Interviewer: The target is the bacterial SCP orthologue domain-containing protein from Bifidobacterium psychraerophilum.

Target sequence: MSVIRNQDLESGRAALERWHGLALHQAAAGDAKAHVDLPRKDYAMAVRYSLYLLTLRAPGGAVEVRVAPWGAVKILDGPSSDPHNLTPPDTIELDPDVWLRVACGITSWSSERDSGHISAMGERDDLSRLLPLLSAEHPQA

Starting nanobody, numbered sequentially: EVQLVESGGGLVQTGDSLRLSCAASGSDLARQISAWFRQAPGKQRELVARVTSVFPPAYADFAKVRFTISRDTAKQTVYLQMSSLRPEDTAVYYCAVLDDGKFYWGQGTQVTVSS

The predicted pose of the binder on its target:
């Protein structure tokens, strides 16, 4: 039930790196929030790989993070992680460009949330402590 | 607000090494993207190296073998170790940090490499 297959991890990493490089170029030109021009398959892989990195950093099932149409993951420990608890997870939903910006550190979580770009339901509605992501090869702290 | 101060530039000879430093304030380099750029007279500013939390450091082709970017997040300092310097490396070197969609730039430090 992984958001990305093991055989696709390198392709996902490469897609995220391509997105990141273009986003940095746009930010240096003063247009950090412009849509990054990549093929749909690269967007899908970049989103899935970055969501995978999030699951490594914060494993659990208490919060569902949805980045439609490319993927969703469950993260963080809490009551909804218990298989005997029927309470659904809290939810966070945001567009792929918004997710990729905060995941890669282009913009901050709080700035995107204050701009109305993040939809959240539940107590665990702030991922700023988990962002930007760390590579799978450089563990947290 | 992010403030950046570069140091370590100077006049050196071909083959020499230099270490550039960038002291950052109002920043969190462990979470932020930091970079070195350079600009030679009459040319566009170009990326030399960048470091981020998500990926290993990345370098422009001319820098891959000879230059190393690093950072000390406890001291909030970014470094560029330059070795085997050539006259073509003569430029103003700028430290840059990305904060919430905006790059902040230092004033630059001059590196001049004589033949």
């Amino acid at each position: 039930m992984s958001v990305i297959r093991n055989q696709d991890l390198e392709s996902g990493r490469a897609a995220l790196e391509r997105w990141h490089g273009l986003a940095l170029h746009q930010a240096a030109a003063g247009d950090a929030k412009a849509h990054v021009d990549l093929p749909r398959k690269d967007y899908a892989m970049a989103v899935r790989y970055s969501l995978y990195l999030l699951t490594l950093r914060a494993p659990g099932g208490a919060v569902e993070v949805r980045v439609a149409p490319w993927g969703a993951v469950k993260i963080l420990d809490g009551p909804s992680s218990d298989p005997h608890n029927l309470t659904p997870p809290d939810t966070i939903e945001l567009d792929p460009d918004v997710w990729l910006r905060v995941a890669c550190g282009i913009t901050s979580w709080s700035s995107e949330r204050d701009s109305g770009h993040i939809s959240a339901m539940g107590e665990r509605d702030d991922l700023s402590r988990l962002l930007p992501l760390l590579s799978a090869e450089h563990p947290q702290a | 607000e992010v403030q950046l101060v570069e140091s370590g530039g100077g006049l050196v000879q071909t083959g020499d090494s230099l270490r550039l430093s960038c002291a950052a304030s109002g920043s969190d380099l462990a979470r932020q993207i930091s970079a070195w750029f350079r600009q030679a007279p009459g040319k566009q500013r170009e990326l030399v190296a960048r470091v981020t939390s998500v990926f290993p450091p990345a370098y422009a082709d001319f820098a891959k073998v000879r230059f190393t970017i690093s950072r000390d997040t406890a001291k909030q300092t970014v470094y560029l170790q330059m070795s085997s310097l050539r006259p073509e490396d003569t430029a103003v070197y700028y430290c840059a940090v990305l904060d919430d969609g905006k790059f902040y730039w230092g004033q630059g430090t001059q590196v001049t490499v004589s033949s």

Designer: All structures and binding changes here come from computed predictions of each variant's interface, not from measurements.

Interviewer: The first candidate is G101F, in the binder's CDR3, where glycine makes a backbone hydrogen bond with target I106. Is predicted binding preserved, improved or reduced?

Designer: Greatly reduced. Phenylalanine keeps that bond and contacts target A32, R101, I106 and T107, but binder D100 loses its hydrogen bond to target S111. The ring may disturb a loop that suits a small, flexible glycine.

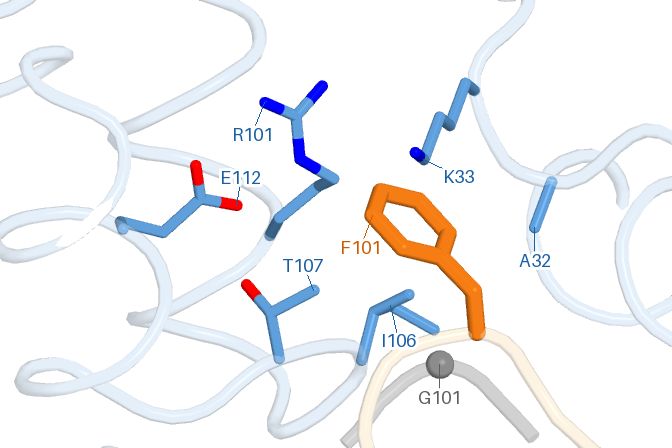
G101F near target A32, R101, I106 and T107, with the old side chain gray, the new one orange and target residues blue. The close-ups each come from a single predicted structure, whose polar contacts are dashed; the description keeps to bonds found in a majority of the models.

Interviewer: In CDR2, T52 rests against target H20, and S53 hydrogen-bonds to the backbone of target L133 and S135. Does T52V+S53N leave affinity intact?

Designer: Predicted affinity actually increases, so this becomes the baseline. Valine still meets H20, while asparagine keeps the S135 bond and leans on target L134. Binder V54 gains a backbone bond with L133, and binder R50 a salt bridge with target E17. Better backbone pairing may help, though neither mutation can be credited alone.

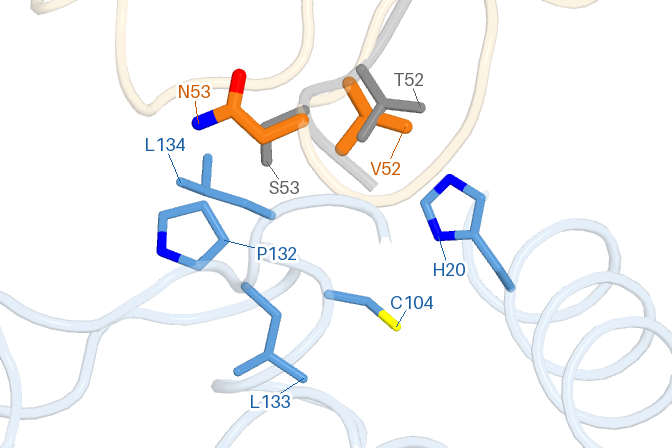
T52V+S53N beside target H20, L133 and L134.

Interviewer: I33 in CDR1 touches target L24 and G105, and L98 in CDR3 touches target I106. Would I33Y+L98F bind more weakly than the baseline, or more strongly?

Designer: Much more weakly, by prediction. The candidate has no reliable placement on the target. Two aromatic rings may be too bulky here, but there are no contacts to confirm that.

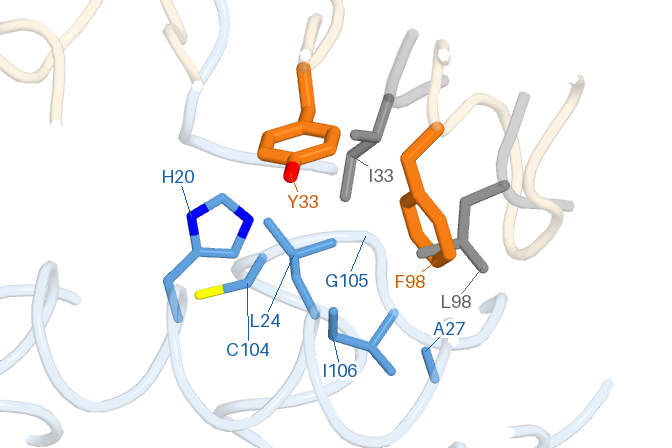
I33Y+L98F with target L24, G105 and I106.

Interviewer: R31 in CDR1 hydrogen-bonds to the backbone of target L131, and D100 in CDR3 to target S108 and S111. After R31V+D100Q, does binding go down?

Designer: Yes, predicted binding falls sharply. The binder shifts, with V31 now by target S135 and P139, Q100 only grazing S108, and binder R50 losing its salt bridge. Replacing polar anchors in two loops probably lets it slide.

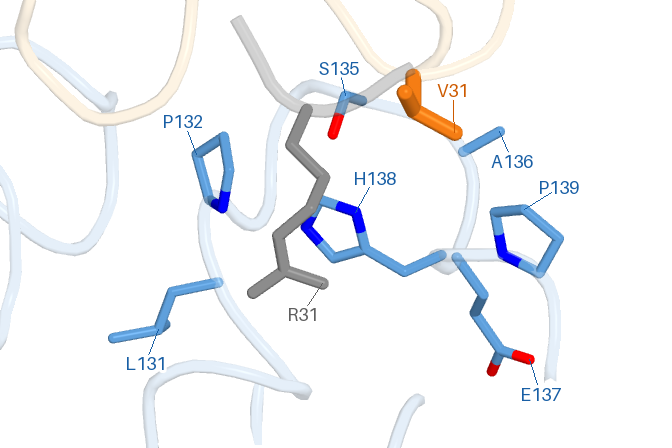
R31V near target L131, S135 and P139.

Interviewer: Binder V52 contacts target H20, N53 meets target L134 and S135, and L98 meets target I106. What does V52P+N53L+L98F do to binding?

Designer: Modelled binding is greatly reduced. The new leucine keeps asparagine's contacts and F98 adds target L24 and A27, but proline hardly reaches H20, and binder R50's salt bridge disappears. Proline's rigid backbone could distort CDR2, although any of the three may contribute.

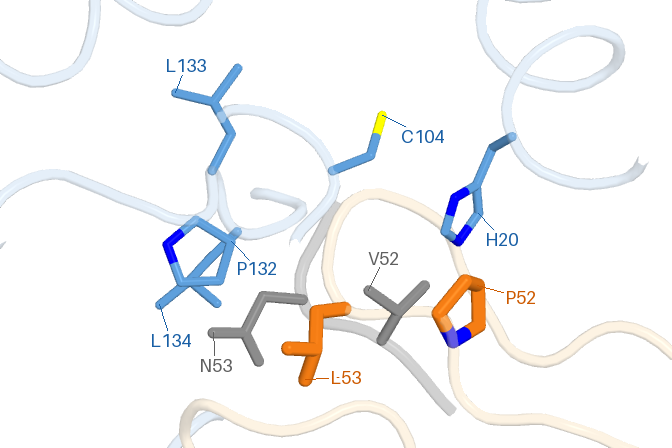
V52P+N53L beside target H20, C104 and L134.

Interviewer: F55 in CDR2 lies against L16, E17 and H20 on a target helix. Does affinity hold with F55L?

Designer: It is predicted to rise, and F55L joins the baseline. Leucine covers the same residues, while binder I33 reaches target I106 and binder R50 hydrogen-bonds to H20. A smaller hydrophobic side chain probably lets its neighbours settle against the target.

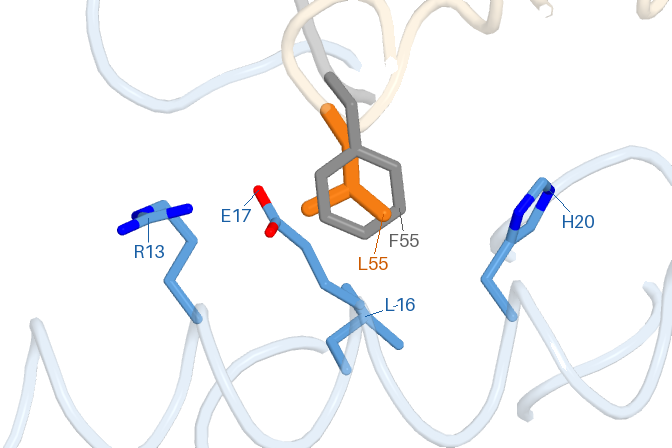
F55L against target L16, E17 and H20.

Interviewer: Binder V54 touches target C104 and L133, pairing with the latter's backbone, and binder D100 bonds to target S108. Would V54F+D100T bind more weakly or more strongly?

Designer: Weaker binding is expected. The ring adds target L16, H20 and L134 but loses the backbone bond. Threonine only brushes S108, and binder G101 loses its bond to target I106. The extra packing apparently cannot repay the lost hydrogen bonds.

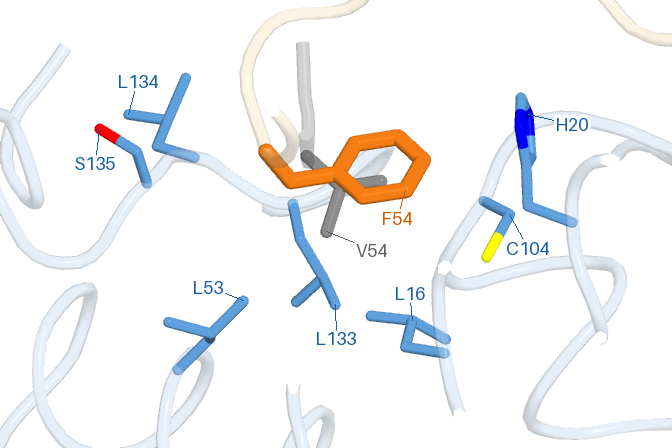
V54F among target L16, H20, C104 and L133.

Interviewer: Binder L55 sits on target L16, E17 and H20, and binder L98 on target A27 and I106. Does L55Y+L98K lower binding?

Designer: Yes, steeply in the prediction, which finds no dependable binding arrangement. Both mutations bring polar groups to largely hydrophobic contacts, and burying lysine's charge could be especially costly.

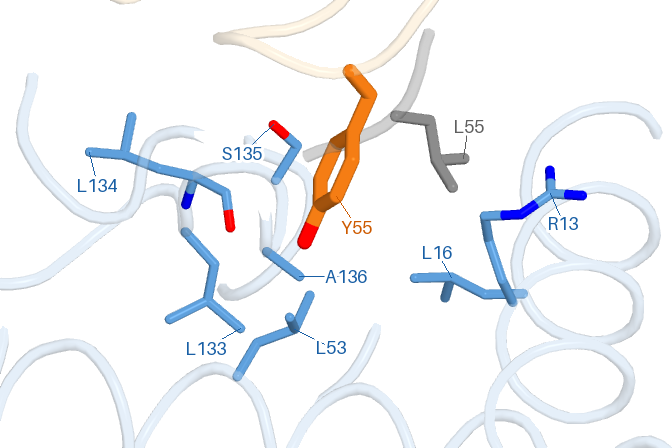
L55Y overlaid on the baseline pose, near target R13, L16 and L133.

Interviewer: N53D+L55Y changes that same L55 along with binder N53, which meets target L134 and S135. Is binding preserved, improved or reduced?

Designer: Greatly reduced, as modelled. The binder moves, tyrosine leaves the helix for L134, and aspartate loses the S135 backbone bond, barely reaching target L134 and Q140. Tyrosine may fit the helix poorly, but it never appears as a lone mutation.

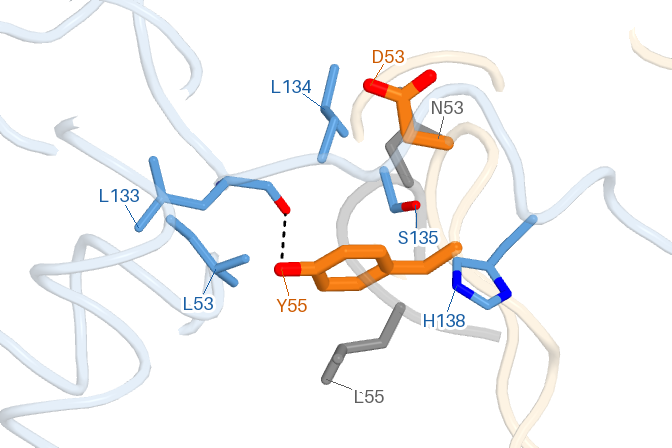
N53D+L55Y near target L133, L134 and S135, with the baseline overlaid on the candidate's pose.

Interviewer: Binder I33 touches target I106, V54 meets target C104 and L133, and L98 meets target A27 and I106. Does I33M+V54G+L98K leave affinity intact?

Designer: No, predicted affinity drops heavily, and the binder's position becomes uncertain. Glycine removes a hydrophobic side chain and lysine puts charge beside nonpolar residues. Either could hurt, and methionine's share is unknown.

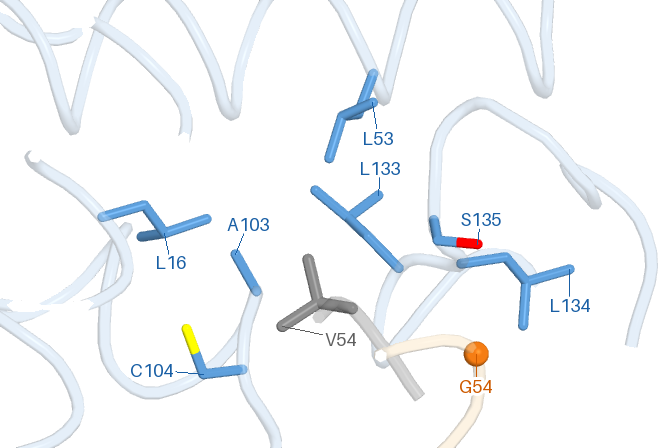
V54G overlaid on the baseline pose, near target L53, C104 and L133.

Interviewer: A30 in CDR1 has no consistent target contact, binder V52 touches target H20, and binder V54 meets target C104 and L133. Would A30S+V52T+V54I bind more weakly or more strongly?

Designer: More strongly, by prediction, making this the baseline. Isoleucine keeps valine's contacts and backbone bond while reaching target L16, L53 and A103. The restored threonine hydrogen-bonds to H20, and S30 still has no regular partner. Filling the hydrophobic pocket and engaging the histidine are both plausible causes, which this candidate cannot separate.

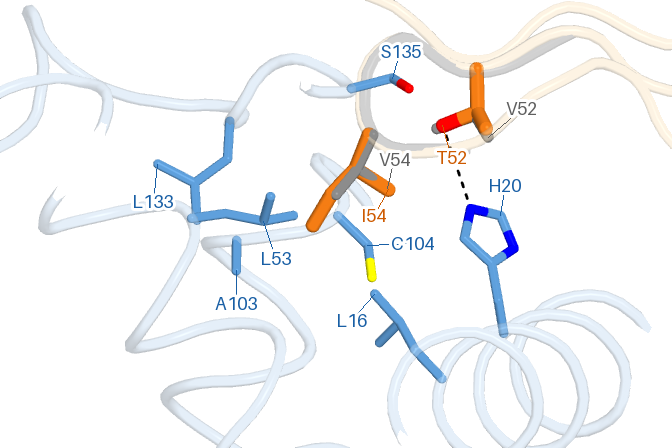
V52T+V54I with target L16, H20, L53, A103, C104 and L133.

Interviewer: Binder L55 still lies against target L16, E17 and H20. After L55D, does binding go down?

Designer: Yes, computed binding goes far down. Aspartate hydrogen-bonds to H20 but gives up leucine's packing, and binder I33 and R50 lose contacts too. A short, negative side chain probably covers L16 poorly and may be repelled by E17.

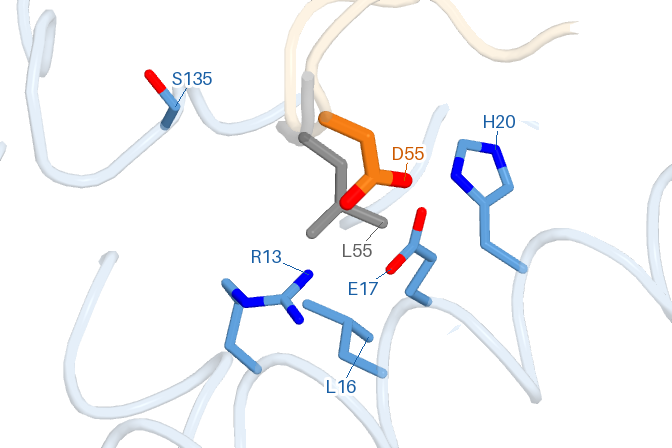
L55D beside target L16, E17 and H20.

Interviewer: Binder N53 touches target P132 and L134 and pairs with the S135 backbone, while binder G101 pairs with target I106. How does binding fare with N53Y+G101T?

Designer: It is predicted to be much weaker, with no trustworthy pose to explain why. Both mutations add bulk where the two backbones meet, so crowding is one possibility.

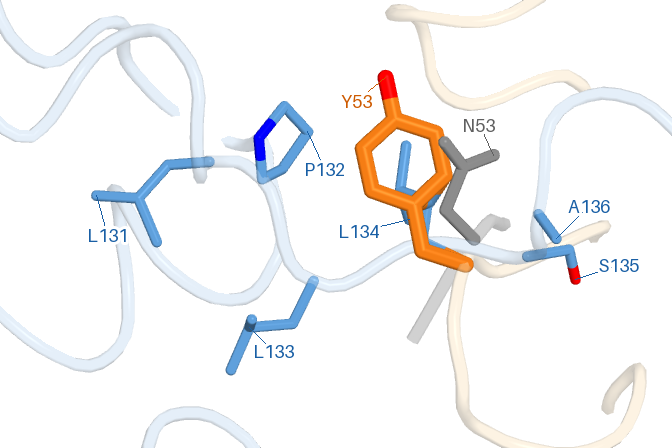
N53Y near target P132, L134 and S135.

Interviewer: Binder I54 sits among target L16, L53, A103, C104 and L133. Does I54M leave affinity intact?

Designer: No, predicted affinity drops. Methionine stays in the pocket but loses A103 and the L133 backbone bond, and binder T52 lets go of target H20. Isoleucine and valine both branch next to the backbone, which may hold the loop in shape better than flexible methionine does.

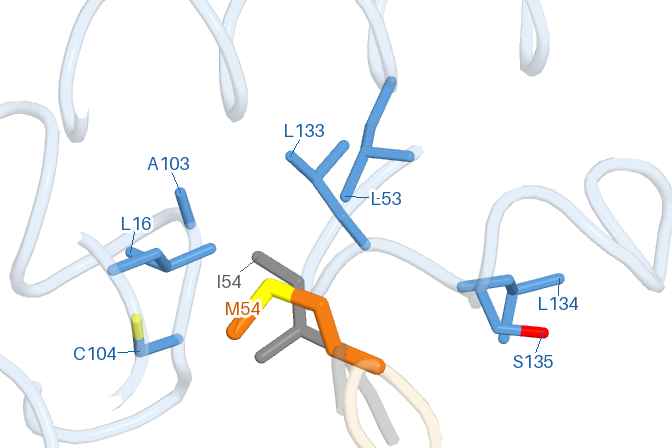
I54M among target L16, L53, A103, C104 and L133.

Interviewer: With the same isoleucine contacts at stake, would I54F bind more weakly or more strongly?

Designer: Far more weakly, as modelled. The ring touches target L16, H20, C104, L133 and L134 but misses L53 and A103. The L133 backbone bond and binder T52's hold on H20 are lost again. The pocket seems to select for shape as well as hydrophobicity.

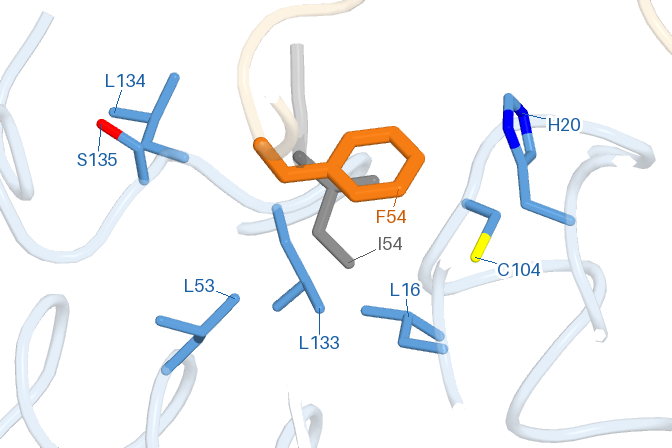
I54F among target L16, H20, C104, L133 and L134.

Interviewer: Binder R31 bonds to target L131 and rests on P132, and binder G101 pairs with target I106. Does binding decline with R31F+G101L?

Designer: Yes, a large decline is predicted, and no convincing complex emerges. Phenylalanine's side chain cannot hydrogen-bond as arginine's does, and leucine may crowd CDR3. That would fit the other replacements of G101, though only G101F isolates the position.

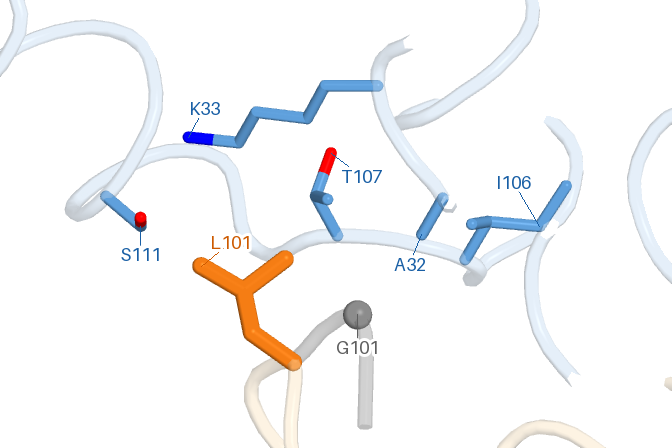
G101L overlaid on the baseline pose, near target A32, I106 and T107.

Interviewer: Binder D100 hydrogen-bonds to both the backbone and side chain of target S108. Is binding preserved, improved or reduced following D100R?

Designer: Greatly reduced, the prediction says. Arginine only skims S108, the binder shifts, and its I33 loses target L24 and I106. The site probably suits a short hydrogen-bond acceptor, whereas arginine is a long, positive donor.

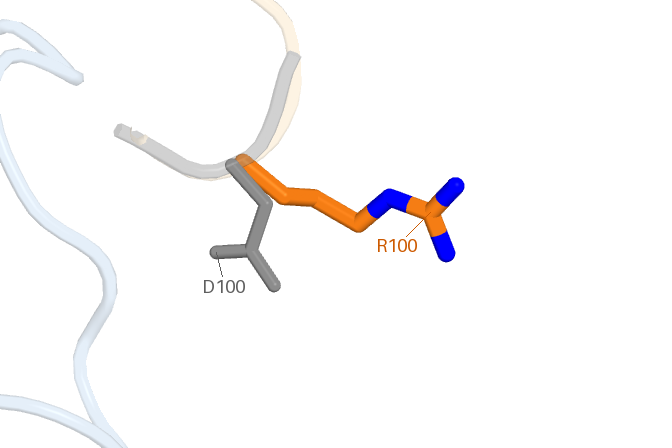
D100R with the baseline overlaid on the candidate's pose and no target residue near enough to draw.

Interviewer: L55F restores the starting residue where binder L55 meets target L16, E17 and H20. Does affinity hold?

Designer: No, predicted affinity drops. Phenylalanine adds target R13, but binder I33 loses target I106, and binder R50's packing and T52's hydrogen bond with H20 both go. As in the earlier comparison, leucine seems to let its neighbours fit better.

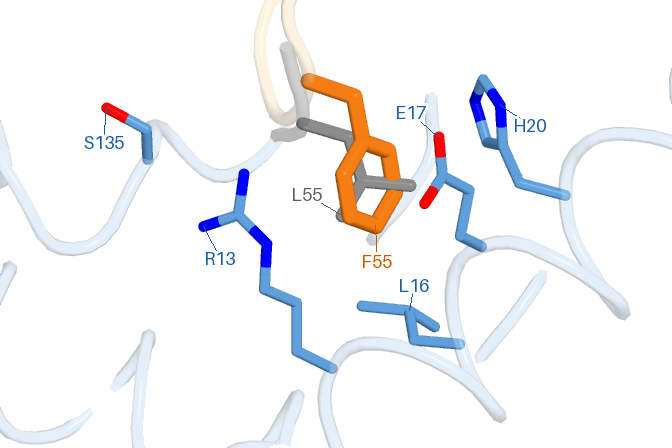
L55F against target R13, L16, E17 and H20.

Interviewer: Which design comes out best overall?

Designer: The one carrying A30S+S53N+V54I+F55L, with position 52 back at threonine. Its interface is confidently modelled, and it is predicted to bind far better than the starting nanobody.

Final sequence: EVQLVESGGGLVQTGDSLRLSCAASGSDLSRQISAWFRQAPGKQRELVARVTNILPPAYADFAKVRFTISRDTAKQTVYLQMSSLRPEDTAVYYCAVLDDGKFYWGQGTQVTVSS

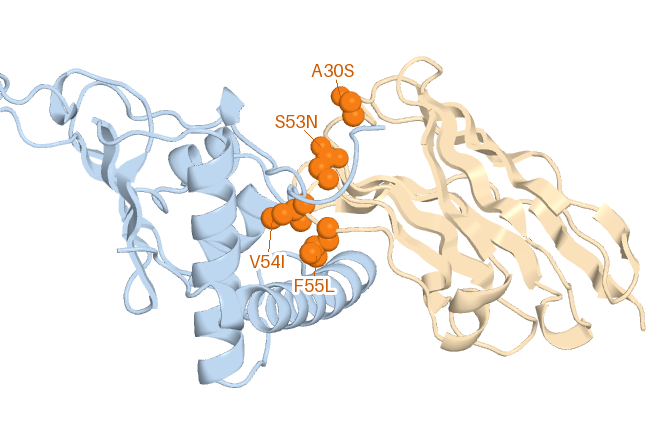
The whole final complex, with the target pale blue, the binder pale orange and side chains that differ from the start as orange spheres.

Interviewer: What does this target want from a binder?

Designer: The predictions favor a CDR2 that pairs with the backbone of target L133 and S135 while presenting medium-sized hydrophobic side chains. That means binder I54 in the pocket of target L16, L53, A103, C104 and L133, and binder L55 against the helix bearing target E17 and H20. Single mutations support both choices. Binder T52 and N53 add hydrogen bonds and packing, though their evidence comes from combinations.

In CDR3, they favor aspartate at 100 for target S108 and glycine at 101 against target I106. More tentatively, they favor keeping binder R31 for the backbone of target L131, and aliphatic I33 and L98 on the nonpolar surface around target L24 and I106.

They disfavor aromatic rings at binder positions 54, 55 and 101, methionine at 54, aspartate at 55 and arginine at 100. A larger side chain often touches more of this target yet lowers predicted binding, so check that the surrounding hydrogen bonds survive.